The target was a bacterial MazF family transcriptional regulator: MRRGEIYRTREAAPERGHKPGYYVVVSRDFIAAHDQIATVVCAPVYSEVLGIPTEIILEPAQGVHHRSAVRCDFLMLMFKSRLTSLVGALSSTKLRDLDLALRIALDLEVPR

The starting antibody Fv, numbered sequentially along each chain, was: VH: QITLKESGPTLVKPTQTLTLTCTFSGFSLATDYFIASWIRQPPGKALEWLASIFTNDKKWYNPSLKSRLTVTKDTSKNQVVLTMTNMDPVDTATYYCARQAFLSFAYWGQGTLVTVSS VL: DIQMTQSPSSLSTSVGDRVTITCRASQDIYGELAWYQQKPGKAPKLLIYDADDLDSGVASRFSGSGSGTDFTFTISSLQPEDVATYFCQQTFDDTRTFGQGTKLEIK

In silico complex, binder last:
Amino acid sequence: MRRGEIYRTREAAPERGHKPGYYVVVSRDFIAAHDQIATVVCAPVYSEVLGIPTEIILEPAQGVHHRSAVRCDFLMLMFKSRLTSLVGALSSTKLRDLDLALRIALDLEVPR
Amino acid sequence: QITLKESGPTLVKPTQTLTLTCTFSGFSLATDYFIASWIRQPPGKALEWLASIFTNDKKWYNPSLKSRLTVTKDTSKNQVVLTMTNMDPVDTATYYCARQAFLSFAYWGQGTLVTVSS
Amino acid sequence: DIQMTQSPSSLSTSVGDRVTITCRASQDIYGELAWYQQKPGKAPKLLIYDADDLDSGVASRFSGSGSGTDFTFTISSLQPEDVATYFCQQTFDDTRTFGQGTKLEIK
């Protein structure tokens, strides 16, 4: 498991209306790839796009069915065992967008 | 737009190795992430998933056929290649390549009929 | 393997009729099911993913429903161009099992 990979859960999440969810791994690779670390920080993927700067927009070229948003305002700590199916990954360009969106979401200094 | 096209032999003898190539247009294997898959359909029968390949070297194979299948990519040619060893007449089918939107096969090639006979 | 069983295996109805096709999974697959249309001599076309979400450009007369083990595909008003074979597929695990198909014809 590496930063920027997109995973699906098999179990329905109550916060998502009992549908399985899609999540982007946002933790650094040391955490994400380490077999003895059971948890990882993720951002959820939603079909509703709010159009705010803390979203990363995904288009069909990135493996989604429709224009979707990675919502960096809703970071979650997740057990790696819940992330059962690898379904996609962010390109290097989208990883740069993720870095910026996370800085904005956490009220960190944004590079010029 | 994203398009896919299969190419390879249409006639193969029993025991030979089949090599099929899928050529992509409308997205780049060098810069975009992808999940490409191979699916076959014997005449008048159900679709059968064979293999999938992901940009970061993850590969998945149908467990019943795993020993006979290899899937690879050629980024410079924008291609995914399927190899299937020890072909048998029961392997006669139309072979499709497809690209996934998450877990669903959203884009399909036209298919190529491969006949296995002496 | 997750087995996917479609019903009926064939169906003949009239233009304008409501069509219902069912698919049953051998275990709980939550909402992880897709529906495909295949016309003779053509590749399958994705219609519905995640049980009830229409793919881009798919006509609104097509719909899906269900969760768990029992799923339904519906054409609200059959059109002549809908003559095809329809397949369900589980997207729950890596075996990607397809249903056997339902052949739809017009009387």
């Amino acid at each position: 498991m590496r930063r920027g990979e997109i995973y699906r859960t098999r179990e329905a999440a109550p916060e998502r209306g009992h549908k399985p969810g899609y999540y982007v791994v946002v933790s650094r690779d040391f955490i994400a790839a380490h077999d003895q670390i059971a948890t990882v920080v993720c951002a959820p993927v939603y079909s509703e796009v709010l159009g705010i700067p803390t979203e990363i927009i995904l288009e069909p070229a990135q493996g989604v069915h429709h224009r979707s948003a990675v919502r960096c305002d809703f970071l979650m700590l997740m057990f790696k065992s819940r992330l059962t199916s690898l379904v996609g990954a962010l390109s290097s360009t989208k990883l740069r967008d993720l870095d910026l969106a996370l800085r904005i979401a956490l009220d960190l200094e944004v590079p010029r | 737009q994203i398009t896919l096209k299969e190419s390879g032999p249409t006639l193969v003898k029993p025991t030979q190795t089949l090599t099929l190539t899928c050529t992509f247009s409308g997205f780049s294997l060098a810069t975009d992430y992808f999940i490409a898959s191979w699916i076959r359909q014997p005449p008048g029968k159900a679709l059968e998933w064979l293999a999938s390949i992901f940009t970061n070297d993850k590969k998945w194979y149908n467990p019943s056929l795993k020993s006979r299948l290899t899937v690879t990519k050629d980024t410079s040619k924008n291609q995914v290649v399927l190899t299937m060893t020890n072909m048998d007449p029961v392997d006669t089918a139309t072979y499709y390549c497809a690209r996934q939107a998450f877990l669903s096969f959203a884009y399909w090639g036209q298919g190529t009929l491969v006949t296995v006979s002496s | 393997d997750i087995q996917m069983t479609q019903s009926p295996s064939s169906l003949s109805t009239s233009v304008g009729d409501r069509v219902t096709i069912t698919c049953r999974a051998s275990q709980d697959i939550y909402g992880e099911l897709a529906w495909y249309q295949q016309k003779p001599g053509k590749a399958p076309k994705l219609l519905i993913y995640d049980a009830d979400d229409l793919d881009s450009g798919v006509a609104s007369r097509f719909s899906g429903s269900g969760s768990g083990t029992d799923f339904t595909f519906t054409i609200s008003s059959l059109q002549p161009e809908d003559v095809a074979t329809y397949f369900c597929q589980q997207t729950f695990d890596d075996t990607r099992t397809f249903g056997q198909g339902t052949k739809l014809e017009i009387k």

All structures and binding outcomes here were predicted by computer, and none was measured.

## Candidate 1: light D50→Y

In the starting design, light D50 in CDR-L2 formed a salt bridge with target R8 and a hydrogen bond to target Y22. Changing it to tyrosine gave a poorer predicted binder. The model could not place this variant reliably, so its contacts were unknown, but losing the negative charge beside R8 was a plausible cause.

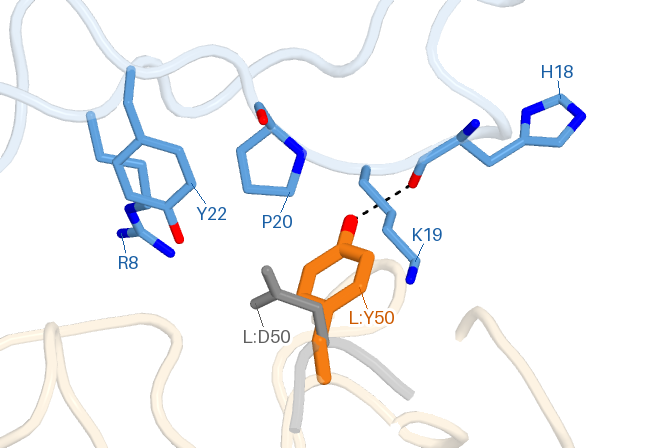
Light D50→Y near target R8, K19, P20 and Y22, with the old side chain gray, the new one orange and target residues blue. Each close-up shows one of several predicted models, with close polar atoms joined by dashes; only those that persist from model to model count as bonds in the text.

## Candidate 2: heavy F54→G and F102→N

Heavy F54 in CDR-H2 lay against target L86, G88 and A89. Heavy F102 in CDR-H3 touched target Y22, G63, V64 and V87, and its backbone hydrogen-bonded to that of G63. Replacing both was computed to be unfavorable. No dependable binding geometry emerged, and the effects of the two changes could not be separated.

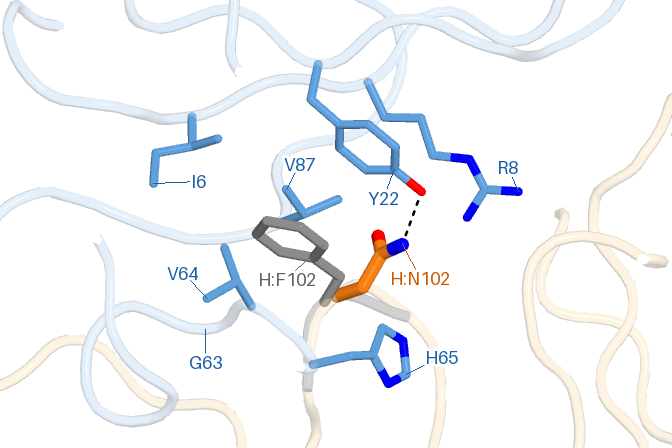
Heavy F102→N among target Y22, G63, V64 and V87.

## Candidate 3: light Y49→K

Light Y49, a framework residue, rested against target H65 and hydrogen-bonded to target H66. With lysine there, predicted affinity was far lower, and the starting design remained the running best. The new complex was too uncertain to interpret, though a flexible, charged chain was probably a poor substitute for a ring beside these histidines.

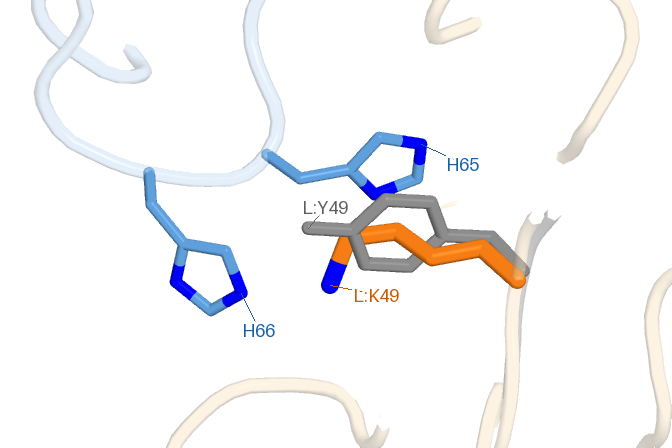
Light Y49→K beside target H65 and H66, with the variant overlaid on the earlier design's pose.

## Candidate 4: heavy F102→G

This change alone removed the heavy F102 ring that had touched target Y22, G63, V64 and V87. The modelled interface improved greatly, and the candidate became the running best.

Glycine kept the backbone hydrogen bond to target G63. Elsewhere, heavy I2 reached target P60, heavy Y33 traded target L90 for L86 and V87, and heavy F54 drew away from target L86 and G88. The bulky ring may have been holding the antibody in an awkward position despite its contacts. Glycine's backbone freedom could also have helped the loop settle.

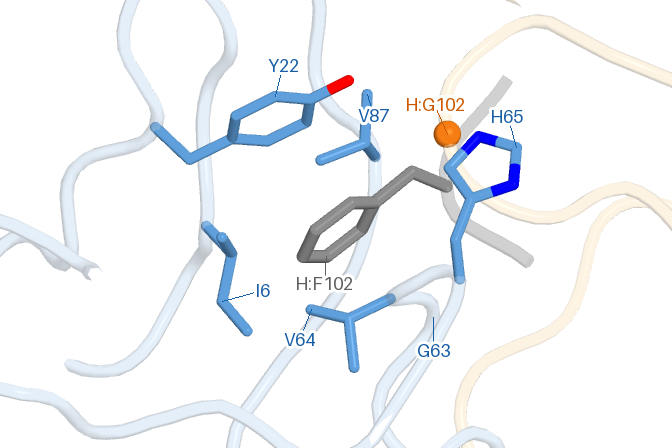
Heavy F102→G facing target Y22, G63, V64 and V87.

## Candidate 5: heavy Y33→L

Heavy Y33 in CDR-H1 now lay along the target strand from L86 to A89. Leucine made the antibody less likely to bind, by the model. It reached only A89, and new contacts from heavy I35 and F54 to that strand did not compensate. A broad, flat ring seemed to cover the extended strand better than a shorter, branched side chain.

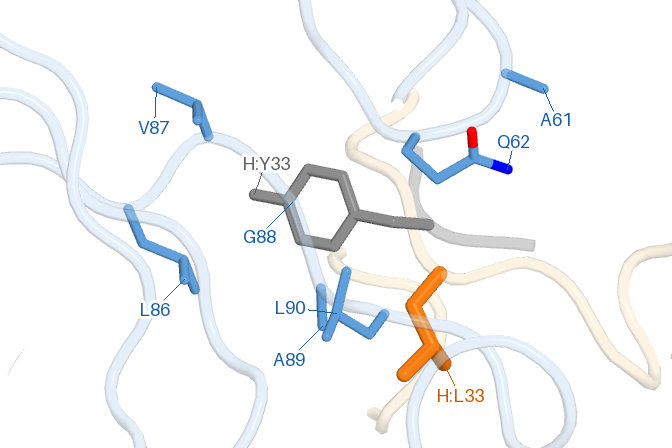
Heavy Y33→L along target L86, V87, G88 and A89.

## Candidate 6: light E32→K and D50→E

Light E32 in CDR-L1 formed salt bridges with target R8 and R10, while light D50 engaged target R8 and Y22. The double change produced a much poorer predicted binder.

Light K32 hydrogen-bonded to the target R10 backbone but put a positive charge close to R8. Light E50 kept its salt bridge and lost the bond to Y22. Charge reversal beside the arginines was the likeliest explanation, although neither change was tested alone.

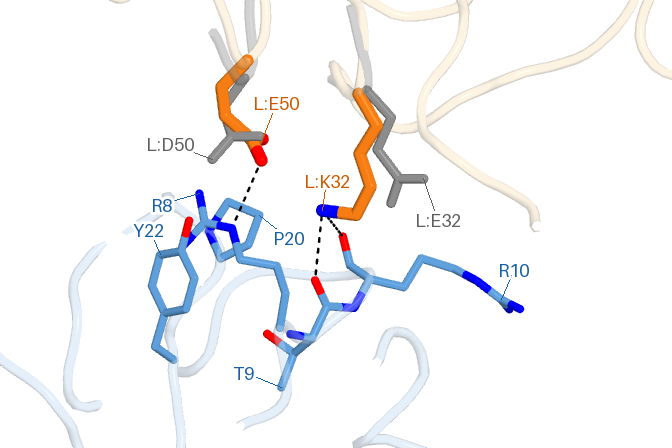
Light E32→K and D50→E around target R8, R10 and Y22.

## Candidate 7: heavy Y33→F

Phenylalanine removed just the hydroxyl from heavy Y33, which covered target L86, V87, G88 and A89. Predicted affinity was higher, so this change joined heavy G102 in the running best.

The new ring touched the same residues, leaving the gain unexplained by contacts. One possibility was that the hydroxyl had been partly buried without a good partner. Together with the leucine result, this suggested a preference for a nonpolar aromatic ring.

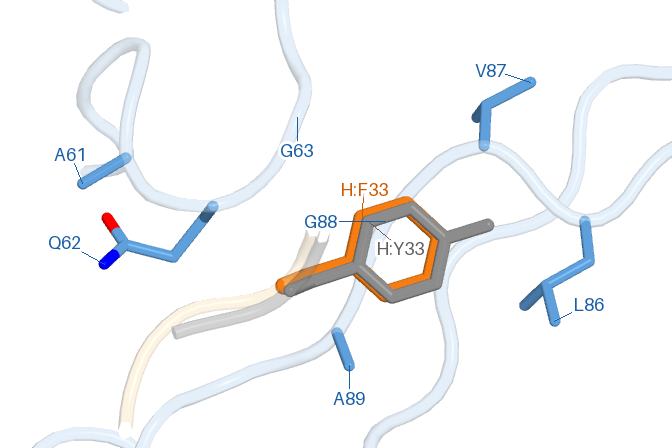
Heavy Y33→F beside target Q62 and the L86 to A89 strand.

## Candidate 8: heavy A101→Y

Heavy A101 in CDR-H3 sat against target H65 and hydrogen-bonded to it through the backbone. With tyrosine, the modelled interface deteriorated sharply.

The larger residue kept both interactions and reached target P60. However, heavy I2 lost its contact with P60, heavy R99 lost its hydrogen bond to the P60 backbone, and heavy G102 lost its bond to target G63. The added bulk probably pushed the loop out of its close fit.

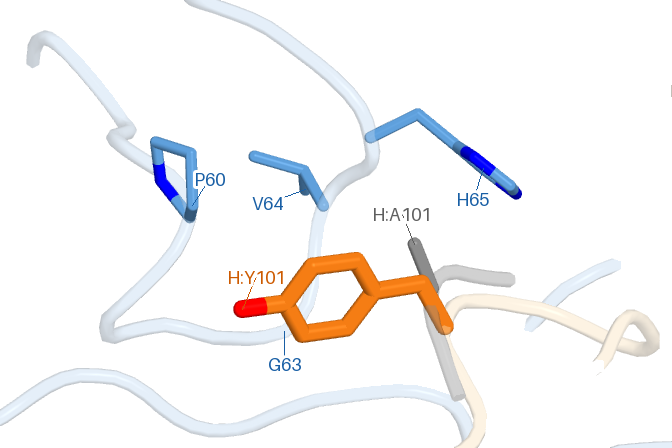
Heavy A101→Y near target P60, G63, V64 and H65.

## Candidate 9: heavy S104→T

Heavy S104 in CDR-H3 only grazed target H65. Threonine, larger by a methyl group, was computed to be unfavorable. Its own contact stayed marginal, while heavy L103 gained contact with target V87 and light D50 lost its hydrogen bond to target Y22. The branched side chain may have acted indirectly by shifting the loop.

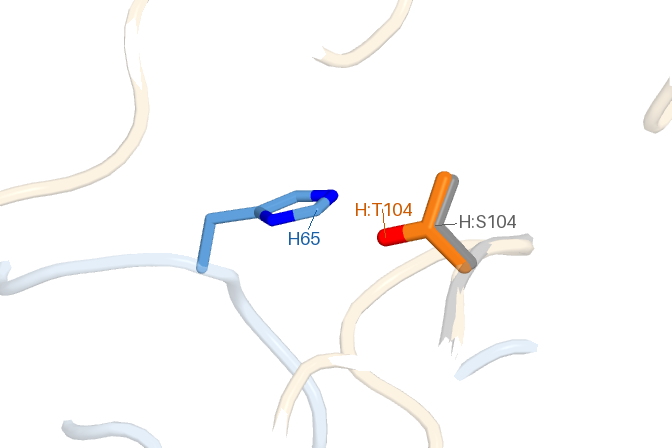
Heavy S104→T next to target H65.

## Candidate 10: light D50→Y

This change was repeated with heavy F33 and G102 in place, where light D50 still bonded to target R8 and Y22. Predicted affinity was again lower. Tyrosine leaned on target P20 but made neither of the aspartate's bonds, and light E32 sat less closely against target R8 and R10. The new nonpolar contact apparently could not replace a well-placed carboxylate.

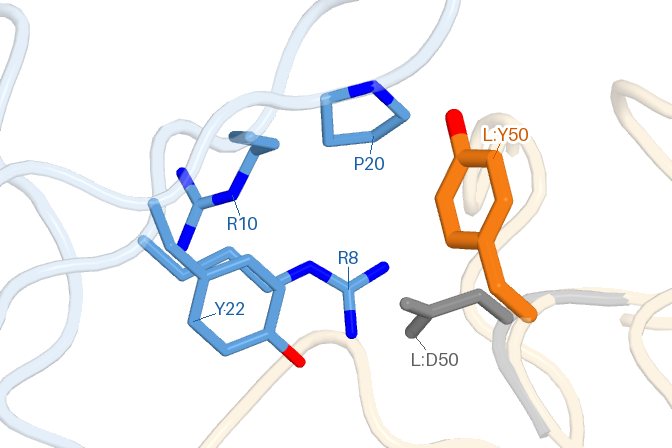
Light D50→Y with target R8, R10, P20 and Y22.

## Candidate 11: heavy T31→K

Heavy T31 in CDR-H1 had no consistent contact with the target. Lysine left predicted affinity essentially unchanged and was not carried forward. It merely brushed target S91, as might be expected at the edge of the interface.

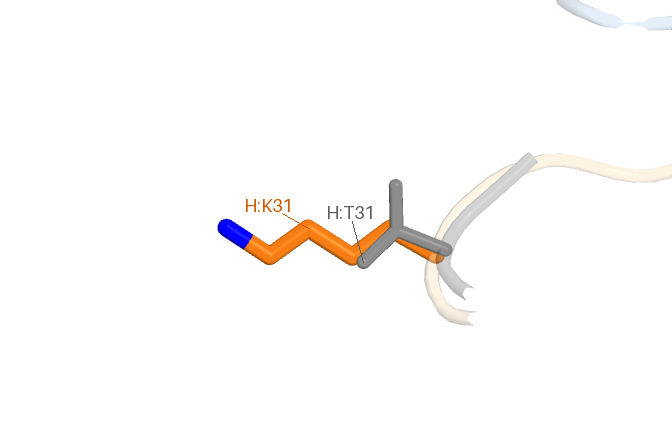
Heavy T31→K, with no target residue near enough to draw.

## Candidate 12: heavy F54→R and light G31→D

Heavy F54 by now made only glancing contact with target L86, as did light G31 in CDR-L1 with target R8. Changing both yielded a better predicted binder, which became the running best.

Heavy R54 settled against target L86, while light D31 formed a salt bridge with target R8 and touched P20. Close packing against R8 also passed from light E32 to light D50. An extra acid beside that arginine was an appealing explanation, but either change could have supplied the gain.

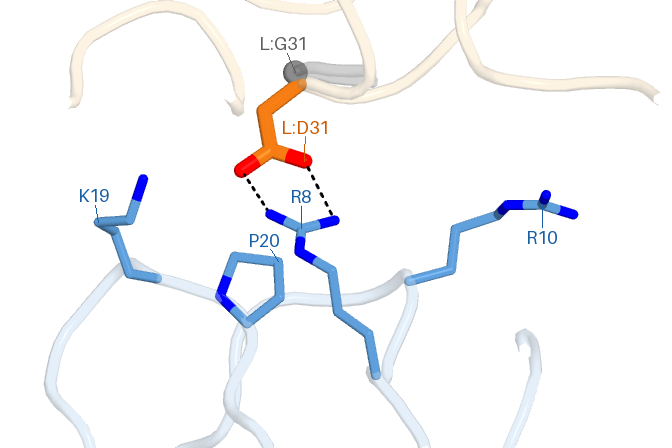
Light G31→D near target R8, R10, K19 and P20.

## Candidate 13: heavy L103→F

Heavy L103 in CDR-H3 lay against target R8. By the model, the phenylalanine variant was far less likely to bind. Its ring touched target S85 and V87 as well as R8, but light E32 lost its salt bridge to R8 and light D31 lost contact with target P20. The larger side chain probably disturbed the charged cluster around the arginine.

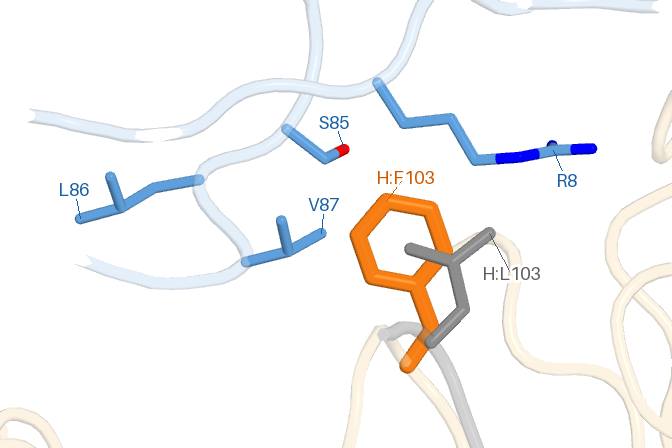
Heavy L103→F among target R8, S85, L86 and V87.

## Candidate 14: light Y49→H

In the running best, light Y49 still rested on target H65. Histidine was computed to be roughly neutral, so tyrosine stayed. The new ring preserved that contact and added a hydrogen bond to H65. Set against the lysine result, this suggested that a ring mattered more here than tyrosine specifically.

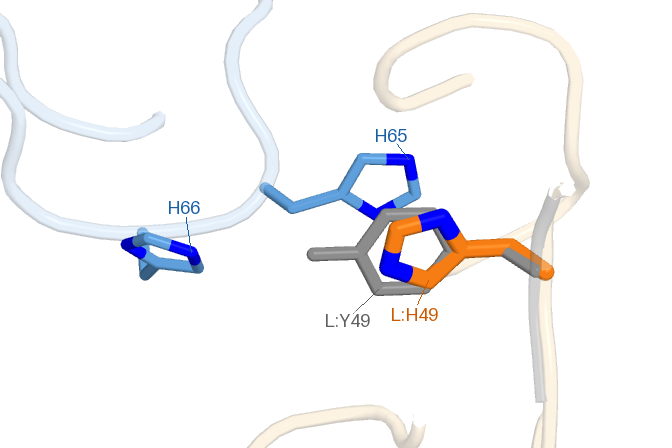
Light Y49→H beside target H65 and H66.

## Candidate 15: heavy T31→K

Heavy T31, still without a lasting target contact, was changed to lysine in the updated running best. The modelled interface neither improved nor deteriorated appreciably, and threonine was retained. Lysine found no steady partner either, which probably explained the indifference.

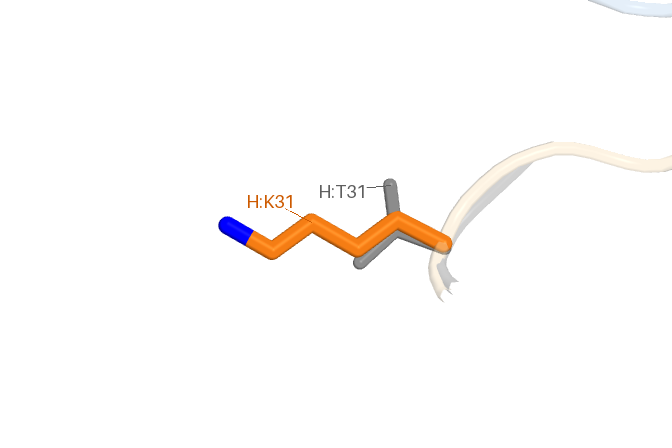
Heavy T31→K, with no target residue within drawing range.

## Candidate 16: heavy I35→M and light Y49→S

Heavy I35 in CDR-H1 just reached target L86, and light Y49 lay against target H65. With both replaced, predicted affinity was lower.

Methionine remained at the fringe of L86, and serine hardly reached H65. Light D31 also lost contact with target P20, while light D50 lost its close packing against target R8 and its bond to Y22. Losing the ring fit the other results at light position 49, but methionine could have contributed.

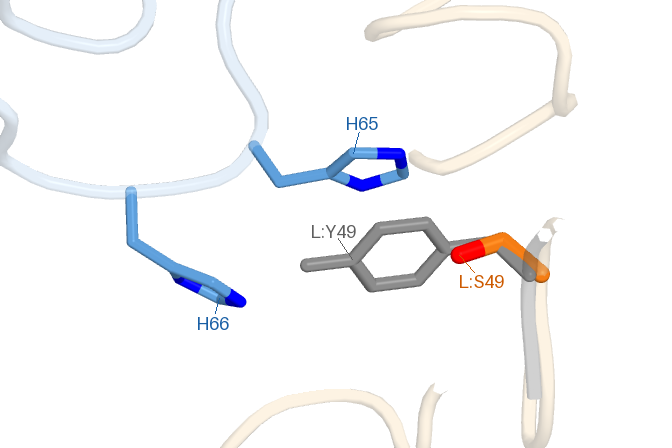
Light Y49→S near target H65 and H66.

## The overall best

Candidate 12 finished as the best design and was a far better predicted binder than the start. It carried heavy Y33→F, F54→R and F102→G, together with light G31→D.

Its sequence was: VH: QITLKESGPTLVKPTQTLTLTCTFSGFSLATDFFIASWIRQPPGKALEWLASIRTNDKKWYNPSLKSRLTVTKDTSKNQVVLTMTNMDPVDTATYYCARQAGLSFAYWGQGTLVTVSS VL: DIQMTQSPSSLSTSVGDRVTITCRASQDIYDELAWYQQKPGKAPKLLIYDADDLDSGVASRFSGSGSGTDFTFTISSLQPEDVATYFCQQTFDDTRTFGQGTKLEIK

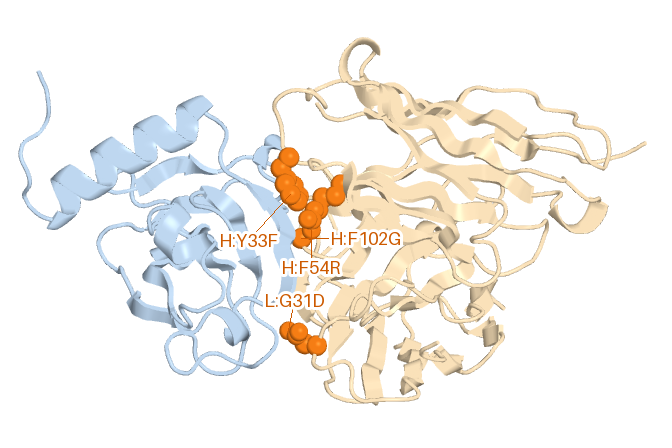
The whole final complex, with the target pale blue, the binder pale orange and side chains that differ from the start as orange spheres.

## What the predictions favored

Opposite the target's basic residues, the predictions favored an acidic light chain. Light D31, E32 and D50 all paired with target R8, light E32 also reached target R10, and light D52 and D53 paired with target K19. Aspartate suited light position 50, where it also bonded to target Y22. Light Y30 and F92 lay against target R10 but, like light D52 and D53, were never varied.

Rings were preferred at heavy position 33, where phenylalanine did best along target L86 to A89, and at light position 49, where tyrosine or histidine served against target H65. Heavy R54 added contact with target L86, though its contribution was never separated from that of light D31. Heavy position 31 accepted threonine and lysine alike.

In heavy CDR-H3, the model preferred A101, G102, L103 and S104 to every larger replacement tried. This compact loop touched target R8 and kept hydrogen bonds to target H65 and the backbones of G63 and, through heavy R99, P60. The predictions argued against removing or reversing the negative charge near target R8, giving up the rings at heavy 33 and light 49, or adding bulk to CDR-H3, even when the larger side chain touched more of the target.